# Side-chain swaps in a nanobody against a 2Fe-2S ferredoxin

The target was a 2Fe-2S ferredoxin from Myxococcota: MAIVRFKGYGETEVPVGSSILQAAQKIDAPEGYACGGVCACSTCHVYVTKGAELLRGQEEDEEDILDKAFDVRHNSRLGCQSTIEKDGEIEVEITRESLEAFENEHPEHRGKYTKRPVPNAESR

The starting binder was a nanobody of 125 residues: EVQLVESGGGVVQPGGSLRLSCAASGFTLSKKPMYWYRQAAGIERELIASILRNGVPWYVDSVKGRFTISRDNSENTMYLQMNSLRAEDTGLYYCAKLVSKRYYFPPPPGTEFYWGQGTLVTVSS

A model of the two together, with the target as the first chain:
């Protein structure tokens, strides 16, 4: 089991083999997934701020998509491709690109996902 | 066969500038993350700058604002422009490429690199 913390949106425990995107969906954190998590778009773009060594390293397919992403940093990952391979603690920041994509695909949630904790952040 | 050849080191006064080059062969430099390390006497090699294949740079705090990493893809060459040099910048400068196809940042301990021979920078006060 690994702990995944989404800065400003809460945390959850997921089994090894889960993706960062799956962890986001478990707690309704607003990580985009316009392509359905199949490594065809950059809308699941996150920054990994802690625990990057617990994740599968970037493959060339992920690097190809990240070349087209907005505001890429050295700790940029696609959440759908960031498979957890080891137990531990992972901290993630949802990018502005990903949040905007999520809100565009889910207009009923627009403005709901601020930098404040999501409703279930207290269930640690 | 991956080869990296550094050049452009030399002796310079404090406040001066140098431009280091890293000529690459055996791979396309623009398709890989690339790194600059330096090693002062008695100290382990220190990562000081890197560049993602999309051109996004990273710098350690001690060189931010003074050093600029860049590349010329037509020459398959990476550069490190070093301005406002200080005595503590003295050392052997290496460019490096990951051996692994997978990318990690920061590179974990024990990460295997292809290295160049190094180019010496001496900032004499």
């Amino acid at each position: 089991m690994a702990i995944v913390r989404f800065k400003g949106y809460g945390e959850t425990e997921v089994p090894v083999g889960s993706s960062i995107l799956q962890a986001a969906q478990k707690i309704d954190a607003p990580e985009g997934y316009a392509c359905g998590g199949v490594c065809a778009c950059s809308t699941c773009h996150v920054y990994v701020t802690k625990g990057a060594e617990l994740l599968r390293g970037q493959e060339e397919d992920e690097e190809d998509i990240l070349d087209k992403a907005f505001d890429v940093r050295h700790n940029s990952r696609l959440g759908c491709q960031s498979t957890i391979e080891k137990d531990g603690e992972i901290e993630v920041e949802i990018t502005r690109e990903s949040l905007e994509a999520f809100e565009n695909e889910h207009p009923e949630h627009r403005g709901k996902y601020t930098k404040r904790p999501v409703p279930n952040a207290e269930s640690r | 066969e991956v080869q990296l050849v550094e050049s452009g080191g030399g002796v310079v006064q404090p406040g001066g500038s140098l431009r280091l080059s890293c000529a690459a062969s055996g791979f396309t430099l623009s398709k890989k993350p690339m790194y600059w390390y330096r090693q002062a006497a008695g100290i382990e090699r220190e990562l000081i700058a890197s560049i993602l294949r999309n051109g996004v740079p990273w710098y350690v705090d001690s060189v931010k604002g003074r050093f600029t990493i860049s590349r010329d893809n037509s020459e398959n060459t990476m550069y490190l422009q070093m301005n406002s040099l200080r005595a503590e910048d003295t050392g052997l400068y290496y460019c490096a490429k990951l051996v692994s196809k997978r990318y990690y940042f920061p590179p974990p301990p024990g990460t295997e690199f292809y290295w160049g021979q190094g180019t010496l920078v001496t900032v004499s006060s």

Residues are numbered sequentially along each chain, without an antibody numbering scheme. All structures and effects on binding were computed rather than measured, and each verdict reflects how a predicted interface was scored.

The site combined loops and helices, including an acidic helical patch at target Glu63, Asp64 and Asp67. In the binder's CDR2 loop, Arg53 formed salt bridges with that patch, while Ser50, Leu52 and Trp58 met target His74. In its CDR3 loop, Arg102 paired with target Glu59, Tyr103 made a backbone-to-backbone hydrogen bond with target Gln58, Tyr104 rested on target Gly57, and Phe105 lay against His74.

## 1. Tyr104 to Ile

Swapping binder Tyr104 to Ile was predicted to strengthen binding relative to the start. Isoleucine kept this CDR3 position against target Gly57 and also reached target Ala52, while binder Tyr103 gained a hydrogen bond to the backbone of target His74. A compact, branched hydrocarbon probably fitted these small residues better than a phenol ring. This variant became the reference, the design to beat.

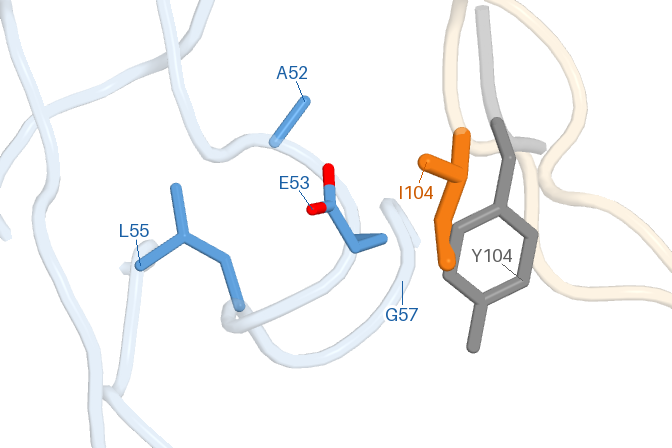
Binder Tyr104 (gray) to Ile (orange), with target Ala52, Glu53, Leu55 and Gly57 in blue. Each close-up shows one of several predicted models, with close polar atoms joined by dashes; the description keeps to bonds found in a majority of the models.

## 2. Phe105 to Ala

Changing binder Phe105 to Ala gave a design far inferior by the score. The CDR3 ring had lain against target His74, and without it the binder could not be placed reliably. A methyl group presumably offered too little surface to replace it, and Phe105 stayed.

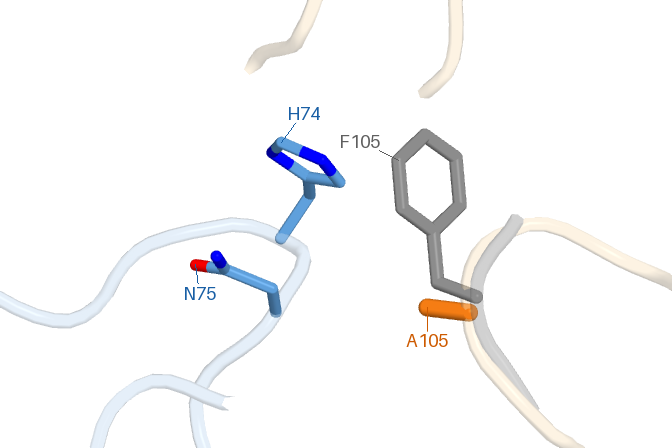
Binder Phe105 to Ala, beside target His74 and Asn75.

## 3. Arg53 to Tyr

The swap of binder Arg53 to Tyr, in CDR2, weakened predicted binding. Tyrosine hydrogen-bonded to target Gln58 and touched target Glu63 and Asp67, but arginine's salt bridges to Glu63, Asp64 and Asp67 were gone. Neutral contacts apparently could not make up for a positive charge facing clustered carboxylates. The reference was unchanged.

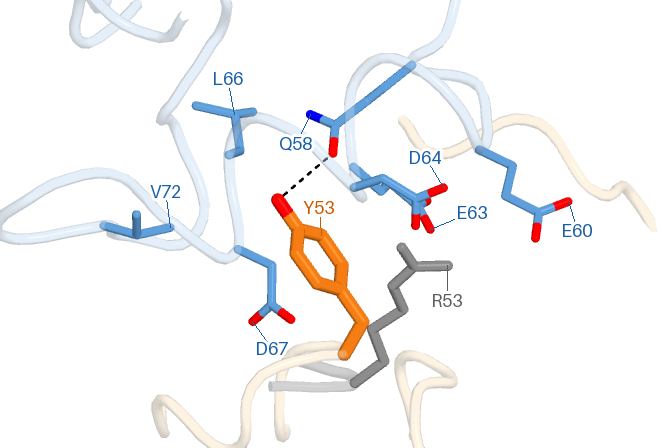
Binder Arg53 to Tyr, among target residues including Gln58, Glu63, Asp64 and Asp67.

## 4. Ser50 to Asn

Binder Ser50 to Asn was inferior by the score. The CDR2 serine had hydrogen-bonded to target His74, whereas asparagine only grazed it. The longer amide may have been poorly placed to make that bond. Although binder Val56 gained a contact with target Arg73, the swap was dropped.

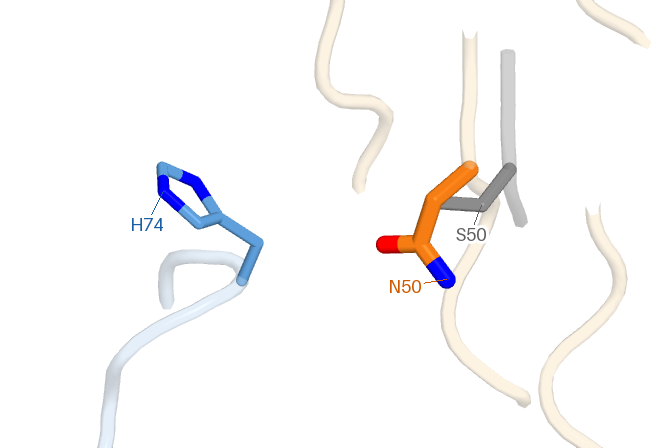
Binder Ser50 to Asn, next to target His74.

## 5. Leu52 to Ser

Predicted binding weakened sharply when binder Leu52 was changed to Ser. Leucine had packed against target His74 from CDR2, and the variant yielded no trustworthy model of the complex. The likely cause was the loss of nonpolar bulk beside the histidine ring. Leucine was retained.

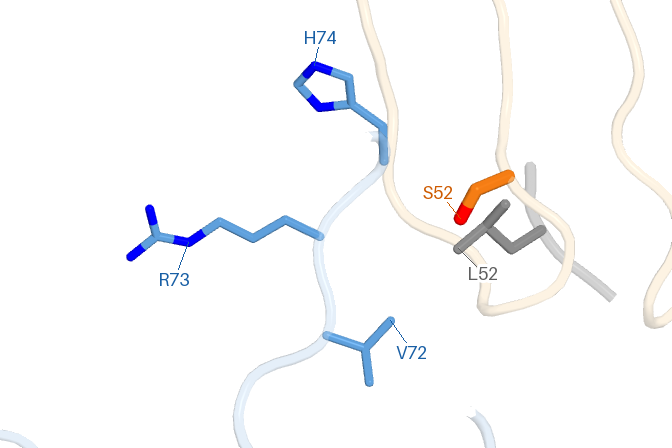
Binder Leu52 to Ser, near target Val72, Arg73 and His74.

## 6. Pro33 to Thr

In CDR1, binder Pro33 to Thr was superior by the score. Neither residue touched the target consistently, so direct contacts did not explain the gain. Elsewhere, binder Ser50 now packed against target His74, and binder Arg53 against target Asp67. Replacing the rigid proline may have let the neighboring loop settle differently. Thr33 joined Ile104 in the reference.

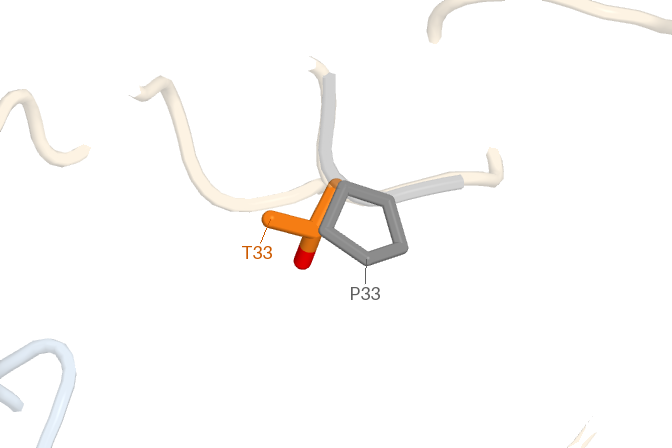
Binder Pro33 to Thr, with no target residue close enough to be drawn.

## 7. Lys101 to Phe

Changing binder Lys101 to Phe was predicted to weaken binding. Both residues merely brushed target Gln58 from CDR3, so their own contacts offered no explanation. Binder Arg53 did lose its packing against target Asp67, which suggested an indirect effect. The reference kept its lysine.

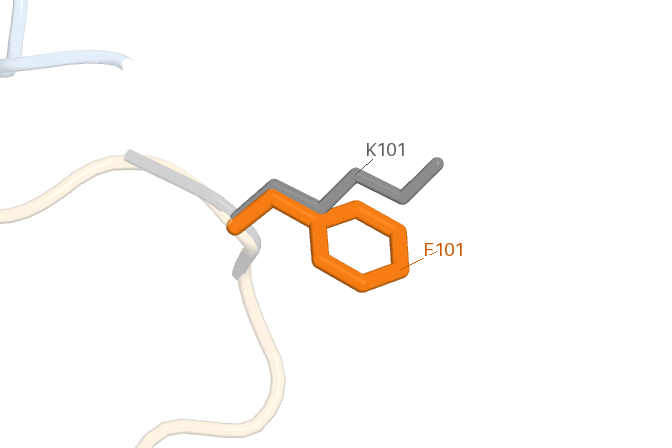
Binder Lys101 to Phe, with no target residue within drawing range.

## 8. Leu52 to Asp

Binder Leu52 to Asp was far inferior to the reference by the score and was set aside. Where leucine had rested on target His74, the new contacts could not be read because the binder's placement was uncertain. A short, charged side chain was probably a poor substitute for hydrocarbon, since shielding a carboxylate from water is costly.

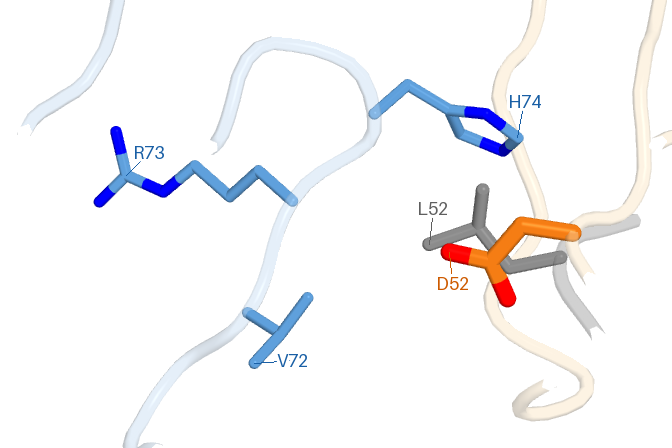
Binder Leu52 to Asp, alongside target Val72, Arg73 and His74.

## 9. Ile104 to Tyr

Returning binder Ile104 to Tyr weakened predicted binding. Tyrosine still met target Gly57 but gave up target Ala52. Packing was also lost between binder Arg53 and target Asp67, and between binder Pro108 and target Glu53. The preference seen in trial 1 therefore held with Thr33 present, and Ile104 remained.

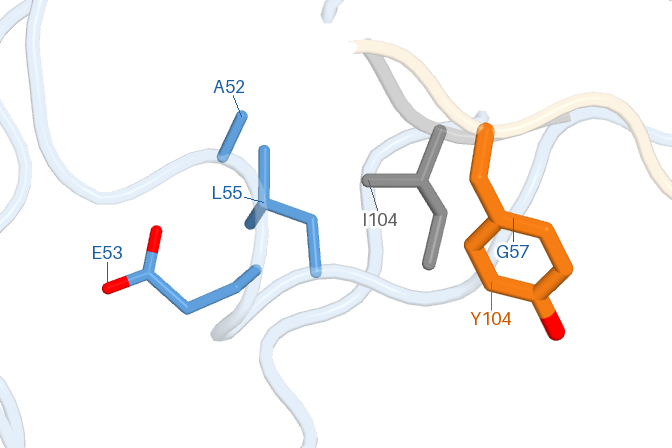
Binder Ile104 to Tyr, with target Ala52, Glu53, Leu55 and Gly57.

## 10. Phe105 to Leu

The swap of binder Phe105 to Leu was predicted to weaken binding greatly. With the phenyl ring taken away from target His74, no dependable bound arrangement emerged. Because leucine is itself sizeable and nonpolar, the result suggested that the ring's flat shape or reach mattered too. The swap was rejected.

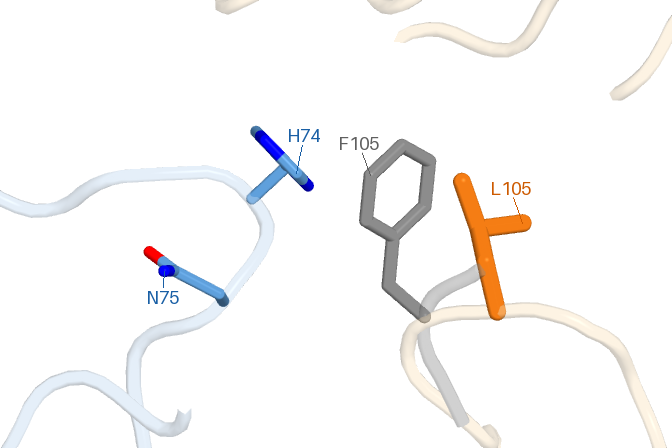
Binder Phe105 to Leu, close to target His74 and Asn75.

## 11. Phe105 to Thr

By the score, binder Phe105 to Thr was far inferior. Phenylalanine's contact with target His74 again gave way to a complex too uncertain to interpret. Small, polar threonine shared with alanine and leucine the lack of an aromatic face, a plausible cause of all three results. The reference stood.

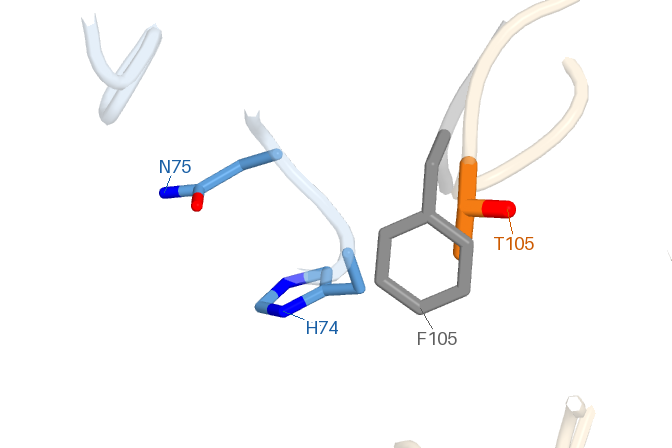
Binder Phe105 to Thr, shown with target His74 and Asn75.

## 12. Leu52 to Ser

Tried again with Thr33 in place, binder Leu52 to Ser greatly weakened predicted binding. As in trial 5, removing leucine from beside target His74 left the binder without a reliable position. The benefit of the CDR1 swap evidently could not cover this loss, and Leu52 was kept.

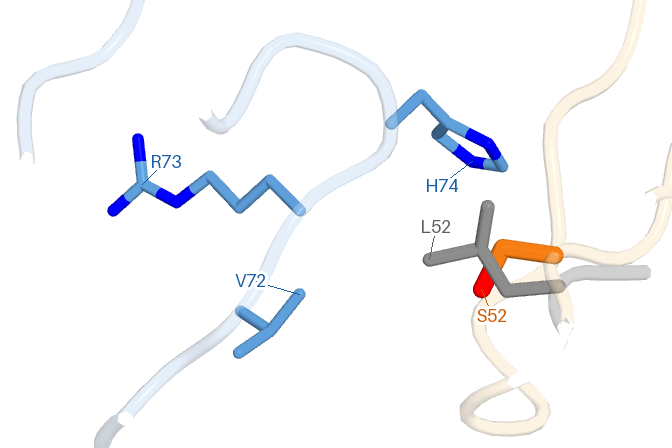
Binder Leu52 to Ser, together with target Val72, Arg73 and His74.

## 13. Ser50 to Arg

Changing binder Ser50 to Arg made the design far inferior by the score. In the reference, serine both hydrogen-bonded to target His74 and packed against it, but the arginine variant had no credible modelled fit. The long, charged side chain may have overcrowded a space suited to a hydroxyl group. It was not carried forward.

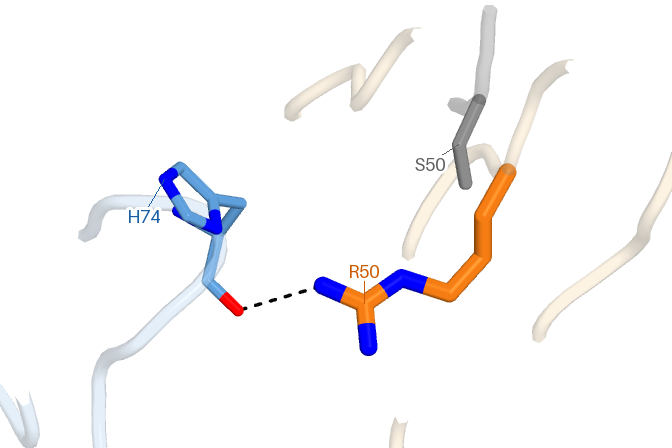
Binder Ser50 to Arg, beside target His74.

## 14. Asn54 to Ile

Predicted binding strengthened with binder Asn54 to Ile. The CDR2 asparagine had touched target Asp67, and isoleucine kept that contact while extending to target Val72. Next door, binder Arg53 gained a hydrogen bond to the backbone of target Glu63. Pairing a nonpolar side chain with valine probably added useful packing and may have steadied the loop. Ile54 entered the reference.

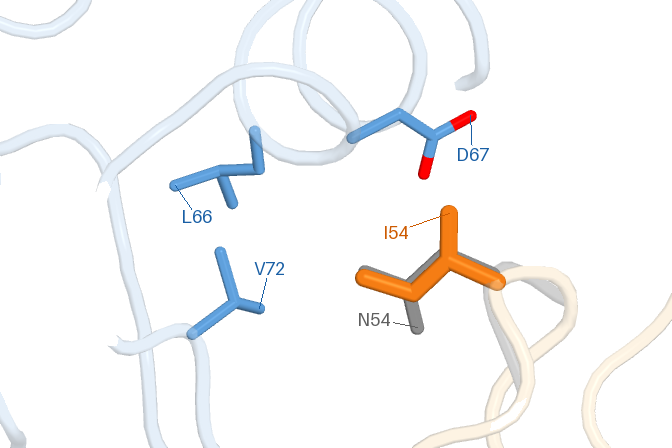
Binder Asn54 to Ile, near target Leu66, Asp67 and Val72.

## 15. Ser50 to Asp

Binder Ser50 to Asp was predicted to weaken binding substantially. Aspartate still hydrogen-bonded to target His74 but lost serine's packing against it, so the bond alone was apparently insufficient. Like asparagine and arginine, aspartate may have been too large here, and partly burying its charge could have added to the cost. Serine stayed.

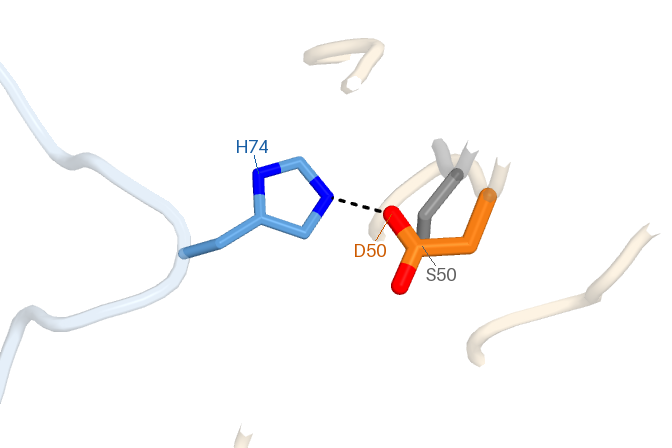
Binder Ser50 to Asp, with target His74.

## 16. Leu52 to Glu

Swapping binder Leu52 to Glu produced a variant far inferior by the score. Leucine's packing on target His74 had no interpretable counterpart, as the bound geometry was doubtful. Glutamate reaches farther than serine or aspartate, so the missing property was more likely nonpolar character than length. The swap was discarded.

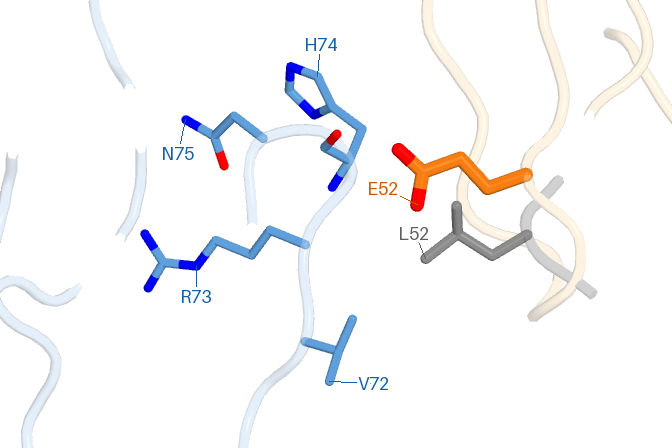
Binder Leu52 to Glu, among target Val72, Arg73, His74 and Asn75.

## The final design and what the target wants

The best design overall came from trial 14 and combined Pro33 to Thr, Asn54 to Ile and Tyr104 to Ile. It was far superior to the start by the score, and its interface was predicted with confidence.

Its sequence was: EVQLVESGGGVVQPGGSLRLSCAASGFTLSKKTMYWYRQAAGIERELIASILRIGVPWYVDSVKGRFTISRDNSENTMYLQMNSLRAEDTGLYYCAKLVSKRYIFPPPPGTEFYWGQGTLVTVSS

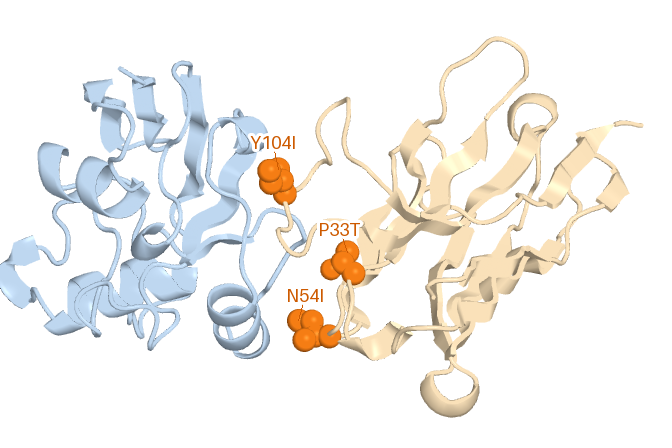
The whole final complex, with the target pale blue, the binder pale orange and the side chains that differ from the start as orange spheres.

Above all, the predictions favored a close fit around target His74, supplied by a small hydroxyl side chain at binder position 50, nonpolar leucine at 52 and an aromatic ring at 105. Every swap tried at these positions was inferior, most by a wide margin. The predictions also favored a positive charge at binder position 53, facing target Glu63, Asp64 and Asp67. Branched hydrocarbons suited binder position 54, against target Val72, and 104, against target Ala52 and Gly57. Threonine was preferred to proline at binder position 33, apparently indirectly.

Binder Trp58 on target His74, binder Tyr103 on target Gln58 and His74, binder Pro108 on target Glu53, and binder Arg102, salt-bridged to target Glu59 and Glu85 despite lying near target Arg56, completed the interface, though none was varied. On the binder, the predictions argued against larger or charged residues at 50, polar or acidic ones at 52, losing the charge at 53, phenylalanine at 101, tyrosine at 104, and removing the ring at 105.